# Reading a nanobody interface on 7,8-dihydroneopterin aldolase, one change at a time

The target is 7,8-dihydroneopterin aldolase, an enzyme of folate biosynthesis: MDVIQLAGMSFYGYHGVRHEERSLGQRFTVDLQLELDLTTAARDDDLATSVDYAEVWHCVQGVVEGPPARLIETVGARIVEALLDRFQRVERVSVRIAKPWAPIPGAHLSTVAVELSRTRPDPPGGDPGQG

The binder is a nanobody, and this is the starting design: QVQLVESGGGLVQAGGSLRLSCAASGSIDYTNFRGWYRQAPGKQRELVATIASSGYAYYADSVKGRFTISRDNAKNTVYLQMNSLKPEDTAVYYCRHVIFSPSSQDVYWGQGTQVTVSS

Binder numbering here is sequential along the chain, not an antibody scheme. All the structures below, and every verdict on binding, came out of a computer model; nothing was measured at the bench.

The site on the target combines strand residues S10, F11, Y12, G13 and R27, helix residues R22, S23, L24, Q61 and E65, and a loop edge of Y14, G66, P67 and P68. It is therefore part aromatic, part proline, with charges at R27 and E65.

In the starting design, binder CDR3 covered the strands. F100 lay against S10, F11, Y12 and R27, V98 and Q105 touched Y12, and R96 reached Y12 and L24. The backbones of S101 and S104 hydrogen-bonded to R27. CDR2 handled the helix and loop: S53 hydrogen-bonded to Q61 and E65, A52 touched E65, T50 met Y14, and Y56 and Y58 covered G66, P67 and P68. F33 in CDR1 sat against Y12, Y14 and E65, while framework Y37 engaged S23 and L24.

Each step below changed the best design so far, called the baseline.

## Step 1: S54T and R96K

Per the model, S54T with R96K probably impairs recognition of the target, and by a wide margin, so the baseline stayed as it was. In the baseline, R96 in CDR3 hydrogen-bonded to target Y12 and to the backbone of L24, and also packed against L24. S54 in CDR2 only grazed E65. The model could not place the changed binder with confidence, so there are no new contacts to compare. Lysine keeps arginine's positive charge but has a smaller polar group, which may not serve Y12 and L24 together as well. The pair was not separated, so S54T may share the blame.

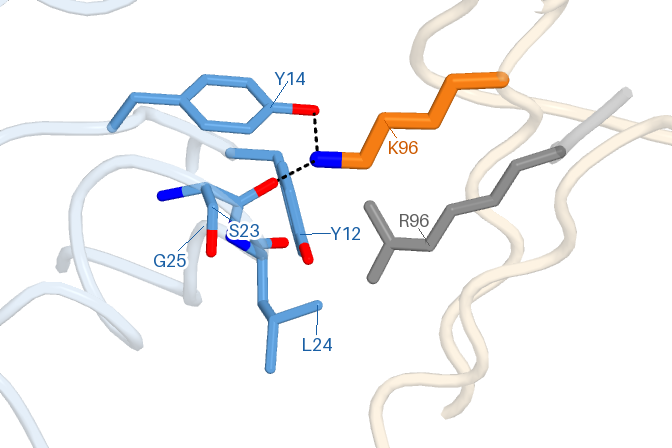
Close-up of R96K, with the old side chain in gray, the new one in orange and target residues, including Y12, S23 and L24, in blue. These views use one predicted model apiece and draw its polar contacts as dashes; the text follows the consensus of the predictions, so the two can differ.

## Step 2: Y30F and Y56D

Y30F and Y56D in the binder, when compared with the baseline, produced looser predicted binding, and neither was kept. Y56 in CDR2 had been lying against target G66 and P67, while Y30 in CDR1 made only slight contact with Q61. No reliable pose came back for the variant. Aspartate is small and negatively charged, so it probably gave up the aromatic cover over the glycine and proline, with acidic E65 close by. Y30F removed just a hydroxyl from a residue at the margin, but its share was not isolated.

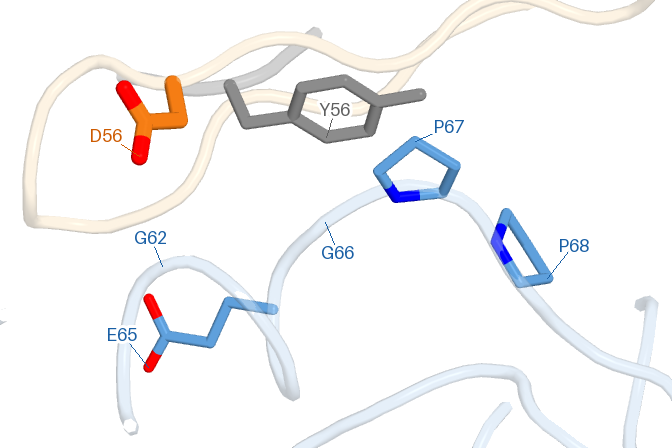
Close-up of Y56D beside target residues E65, G66, P67 and P68.

## Step 3: F100Y and S104Y

F100Y plus S104Y, against this target: strongly unfavorable, by the model's reckoning. The baseline was unchanged. Both positions are in CDR3. F100 was packed against S10, F11, Y12 and R27 of the target, and S104 used its backbone to hydrogen-bond to R27. The first change adds a hydroxyl to a buried ring; the second puts a large aromatic side chain where a small one had been. The variant had no trustworthy pose, so the contacts cannot say which change did the damage, or how.

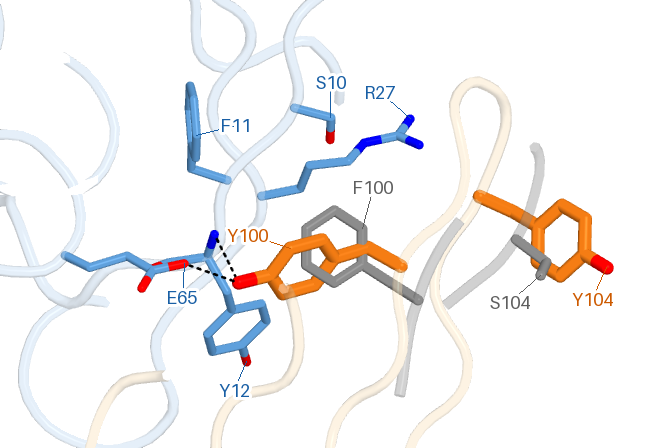
Close-up of F100Y and S104Y near target residues S10, F11, Y12, R27 and E65.

## Step 4: F33V, A52E, F100Y and Q105I

Swap in F33V, A52E, F100Y and Q105I together and the binder ends up a much weaker one, as predicted, so the baseline held. F33 had touched target Y12, Y14 and E65; A52 had touched E65; F100 had covered S10, F11, Y12 and R27; and Q105 had leaned on Y12. The model gave no dependable arrangement for the new side chains. The plainest suspect is A52E, which would bring a negative charge up to the negative charge of E65. That remains an inference, since four changes arrived at once.

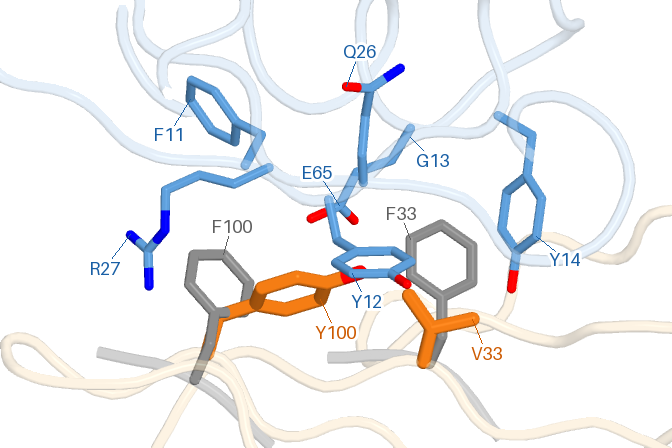
Close-up of F33V and F100Y, laid onto the earlier design's pose, with target residues F11, Y12, Y14, R27 and E65.

## Step 5: R96K and V98I

Per the model, R96K with V98I probably impairs recognition of the target, again by a large amount. The baseline did not move. R96 still had its hydrogen bonds to Y12 and the L24 backbone, and V98, its CDR3 neighbor, sat against Y12. The variant's placement was too uncertain to read. This was the second poor showing for a set containing R96K, which fits the idea that lysine is an inadequate stand-in for arginine here. V98I makes the side chain slightly larger, and its own effect is unknown.

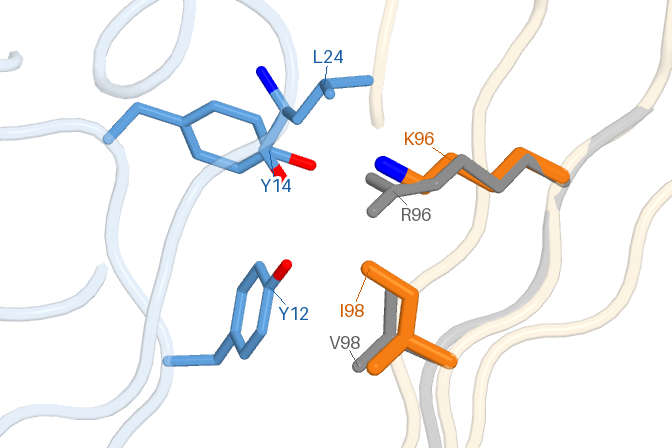
Close-up of R96K and V98I, laid onto the earlier design's pose, with target residues Y12, Y14 and L24.

## Step 6: F33T, Y56Q, Y58F and S104R

F33T, Y56Q, Y58F and S104R in the binder, when compared with the baseline, produced roughly equivalent predicted binding, so they were not carried forward. T33 kept the contact with target Y12 but lost Y14 and E65. Q56 gave up G66 and P67 and hydrogen-bonded to the backbone of G62 instead. F58 stayed on P68, as Y58 had, and S54 gained a hydrogen bond to E65. At position 104 the backbone hydrogen bond to R27 survived the change to arginine, probably because it does not depend on the side chain. Overall, the gains and losses seem to have balanced.

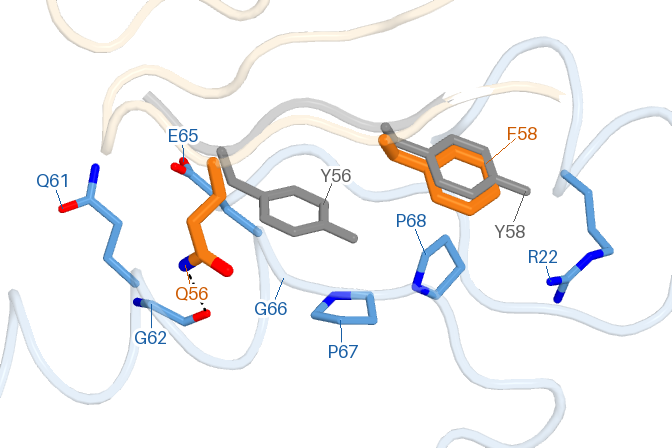
Close-up of Y56Q and Y58F with target residues Q61, G62, E65, G66, P67 and P68.

## Step 7: T50V and A52Q

T50V plus A52Q, against this target: favorable, as modelled. Both changes were carried forward into a new baseline. V50 in CDR2 kept the contact with target Y14 that T50 had made. Q52 still touched E65, as A52 had, and added Y14. A likely reason is that glutamine is long enough to cover more of the target while staying neutral beside E65, unlike the glutamate of step 4. Valine is also less polar than threonine, which may suit Y14's ring, but the two changes were not tested apart.

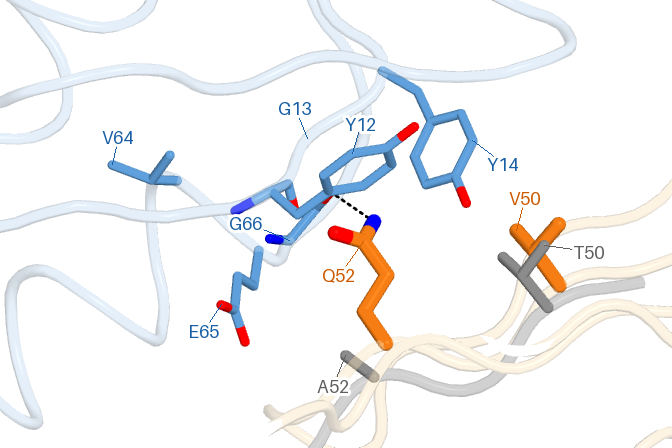
Close-up of T50V and A52Q with target residues Y12, Y14 and E65.

## Step 8: V50W, S54K, Y58F and S104H

Swap in V50W, S54K, Y58F and S104H and the binder ends up far weaker, according to the prediction. The baseline from step 7 stood. There, V50 met target Y14, and Y58 touched Y14 and P68. S54 was tightly engaged with E65, through its side chain and its backbone, and the S104 backbone held R27. The variant could not be posed with confidence. Tryptophan is far bulkier than valine and may not fit against Y14. A lysine near E65 might look attractive on charge alone, yet it did not rescue the set.

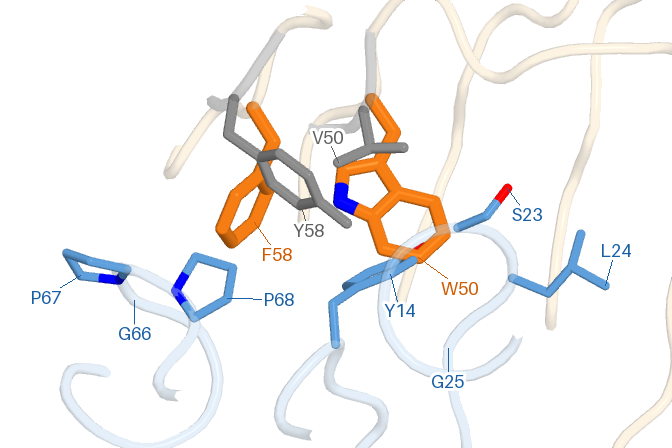
Close-up of V50W and Y58F, laid onto the earlier design's pose, with target residues Y14, L24, P67 and P68.

## Step 9: S53A and F100Y

Per the model, S53A with F100Y probably impairs recognition of the target, so the baseline was retained. S53 in CDR2 had hydrogen-bonded to Q61 and E65; A53 merely brushed against them. Y100, by contrast, kept all of F100's packing against S10, F11, Y12 and R27 and added hydrogen bonds to E65 and to the backbone of Y12. Elsewhere, the S104 backbone lost its hydrogen bond to R27. Contacts were gained at one place and lost at others, and they do not settle which change weighed most.

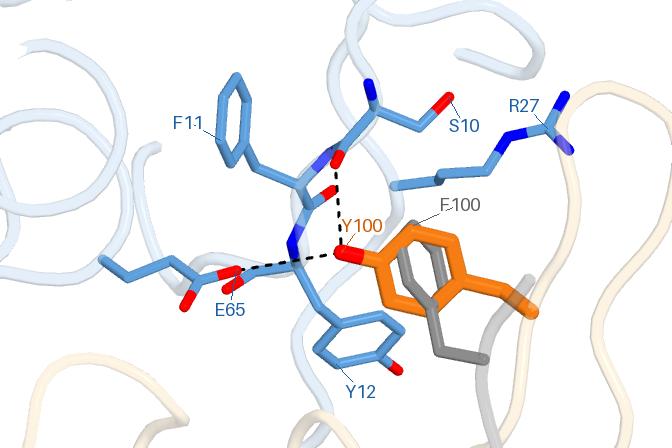
Close-up of F100Y with target residues S10, F11, Y12, R27 and E65.

## Step 10: Y56R and S104A

Y56R and S104A in the binder, when compared with the baseline, produced much looser predicted binding, and both were dropped. Y56 had been covering target G66, P67 and P68, and the S104 backbone was bonded to R27. No firm pose emerged for the variant. Arginine is charged and lacks an aromatic ring, so it is probably a poorer cover for a glycine and two prolines. S104A is a small change at a residue that worked through its backbone, and the contacts offer no clear reason for it to hurt.

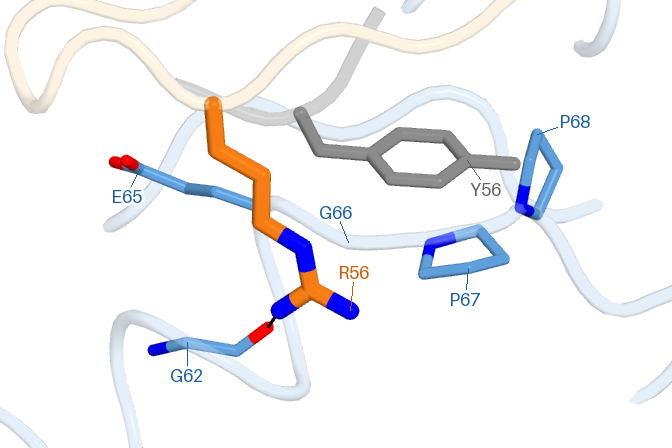
Close-up of Y56R with target residues E65, G66, P67 and P68.

## Step 11: F33V, I99D, F100Y and Q105F

F33V, I99D, F100Y and Q105F, against this target: favorable, in the model's estimate. All four were carried into the new baseline. V33 kept Y12 but let go of Y14. Y100 held F11, Y12 and R27, lost S10 and hydrogen-bonded to E65. F105 kept Q105's contact with Y12 and added R27, a plausible gain because an aromatic ring can pack against both a tyrosine and an arginine. Position 99 had no steady target contact before or after, so I99D is unexplained. F33V and F100Y had also been in the poor set of step 4, so their company evidently matters.

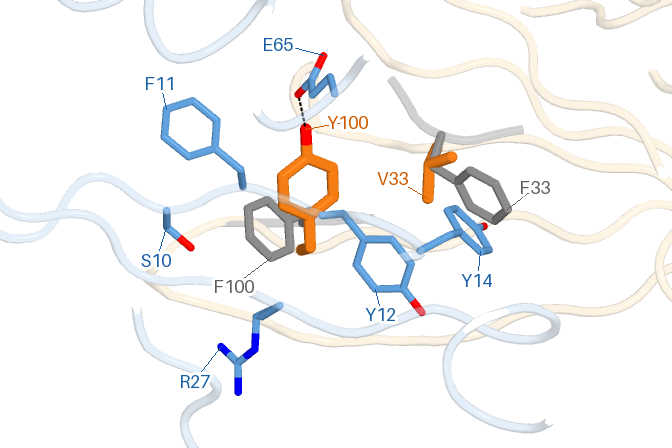
Close-up of F33V and F100Y with target residues F11, Y12, Y14, R27 and E65.

## Step 12: S53A and Y58L

Swap in S53A and Y58L and the binder ends up a stronger one, the model predicted, so both joined the baseline. A53 lost the hydrogen bond S53 had made to E65. L58 kept Y58's contact with P68 and gained Y14, where a greasy side chain plausibly suits a ring and a proline. Around it, framework L47 and Q52 also came to rest on Y14, and S54 now hydrogen-bonded to the backbone of E65 instead of its side chain. S53A had been in the poorer pair of step 9, so it is clearly not prohibitive, though its own effect remains open.

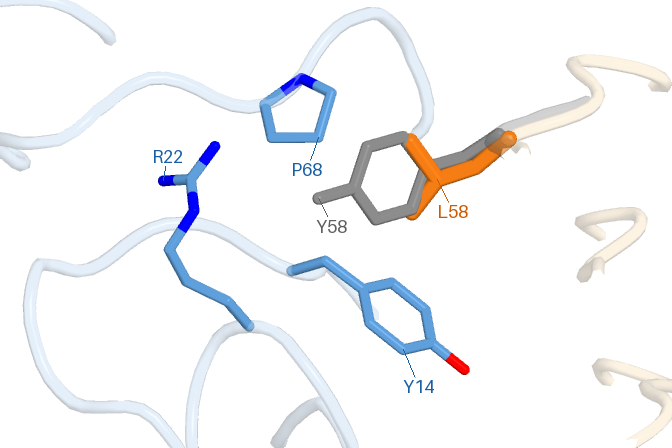
Close-up of Y58L with target residues Y14, R22 and P68.

## Step 13: S54A and Y100L

Per the model, S54A with Y100L probably impairs recognition of the target, and the baseline from step 12 remained. A54 still touched Q61 but lost E65, including the hydrogen bond to its backbone. L100 touched S10, F11 and R27 but lost Y12 and the hydrogen bond to E65. Neither alanine nor leucine has a polar side chain, which probably explains the lost hydrogen bonds. The P102 backbone regained a hydrogen bond to R27, evidently not enough to compensate.

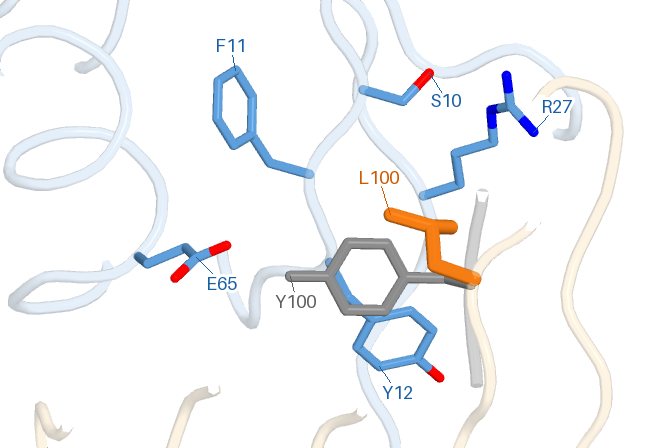
Close-up of Y100L with target residues S10, F11, Y12, R27 and E65.

## Step 14: V50T, Q52G, Y100F and F105A

V50T, Q52G, Y100F and F105A in the binder, when compared with the baseline, produced looser predicted binding, so none was kept. T50 still touched Y14. Q52 had hydrogen-bonded to the backbone of Y12 and packed against Y14 and E65; G52 barely reached E65. F100 kept its ring on F11, Y12 and R27 but lost the hydrogen bond to E65, and A105 kept R27 but lost Y12. Glycine and alanine simply offer less surface, which is the likeliest common thread.

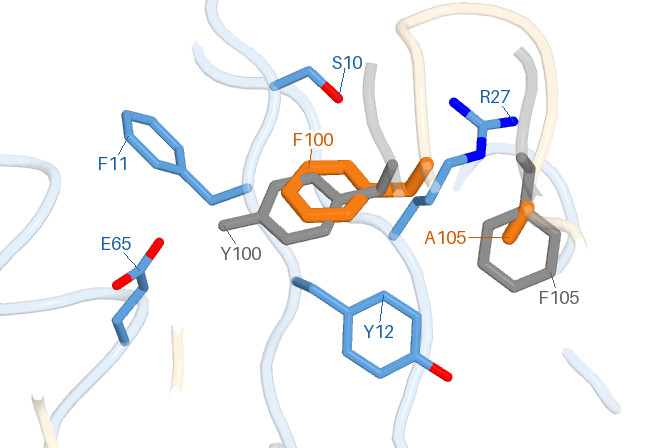
Close-up of Y100F and F105A with target residues F11, Y12, R27 and E65.

## Step 15: S54R and Y100F

S54R plus Y100F, against this target: strongly unfavorable, as computed. The baseline was untouched. S54 had packed against Q61 and E65 and hydrogen-bonded to the E65 backbone. R54 shifted to W57 and Q61 and lost E65 altogether, despite the opposite charges; its much greater size may be the problem. F100 covered S10, F11, Y12 and R27 but again lacked the hydrogen bond to E65. R96 gained one to Y12, without rescuing the design.

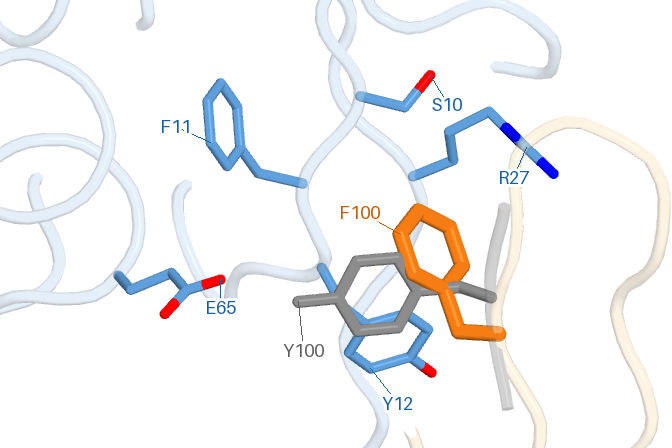
Close-up of Y100F with target residues S10, F11, Y12, R27 and E65.

## Step 16: Y56Q, R96P, V98I and S104T

Swap in Y56Q, R96P, V98I and S104T and the binder ends up much weaker, by prediction, so the baseline stayed. P96 lost everything R96 had made with L24, as expected of a side chain with no charge or polar group. Q56 only skimmed G66 and P67, where Y56 had packed firmly, and I98 only skimmed Y12. T104 made no steady contact, but S104 had hardly touched R27 in this baseline anyway.

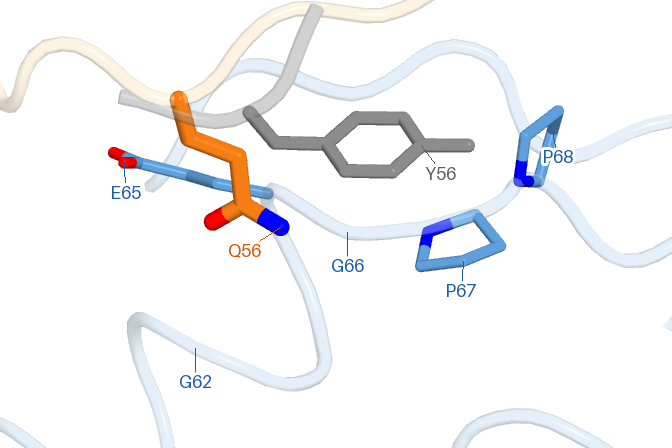
Close-up of Y56Q with target residues G62, E65, G66, P67 and P68.

## The final design

The best design was the one from step 12, carrying T50V, A52Q, F33V, I99D, F100Y, Q105F, S53A and Y58L. It was predicted to bind far better than the start: QVQLVESGGGLVQAGGSLRLSCAASGSIDYTNVRGWYRQAPGKQRELVAVIQASGYALYADSVKGRFTISRDNAKNTVYLQMNSLKPEDTAVYYCRHVDYSPSSFDVYWGQGTQVTVSS

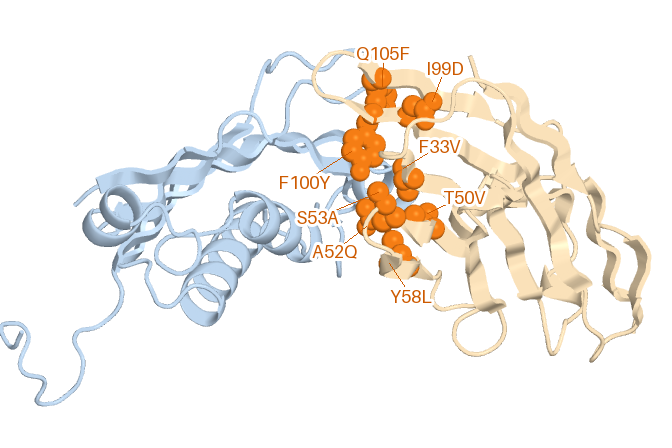
The whole final complex, with the target in pale blue, the binder in pale orange and the side chains that differ from the start as orange spheres.

## What this target wants from a binder

The predictions favor an aromatic CDR3 over the strands. At 100, tyrosine can cover F11, Y12 and R27 and also hydrogen-bond to E65; in the later background, sets with phenylalanine or leucine there did worse. At 105, phenylalanine looks best for Y12 and R27, while sets with isoleucine or alanine fell behind. R96 is best left alone: every set with lysine or proline there fared far worse. V98 is also safest kept, though isoleucine was only tried alongside changes to R96.

Around Y14, the predictions favor modest, mostly greasy side chains: valine at 50 and leucine at 58, with tryptophan at 50 a risk. At 52, a neutral glutamine is preferred to glutamate, which would face E65, or to glycine, which reaches too little. Position 54 favors a small polar serine, since no set replacing it did well. Position 56 favors tyrosine over the glycine and prolines; aspartate and arginine came with losses, and glutamine was neutral once and part of a poor set later.

Some positions stay uncertain. Valine at 33 and alanine at 53 appeared in both better and worse sets. Position 104 tolerated arginine once, but its other replacements all came in sets that did worse. Since every step combined changes, these are leanings to test one at a time, not rules.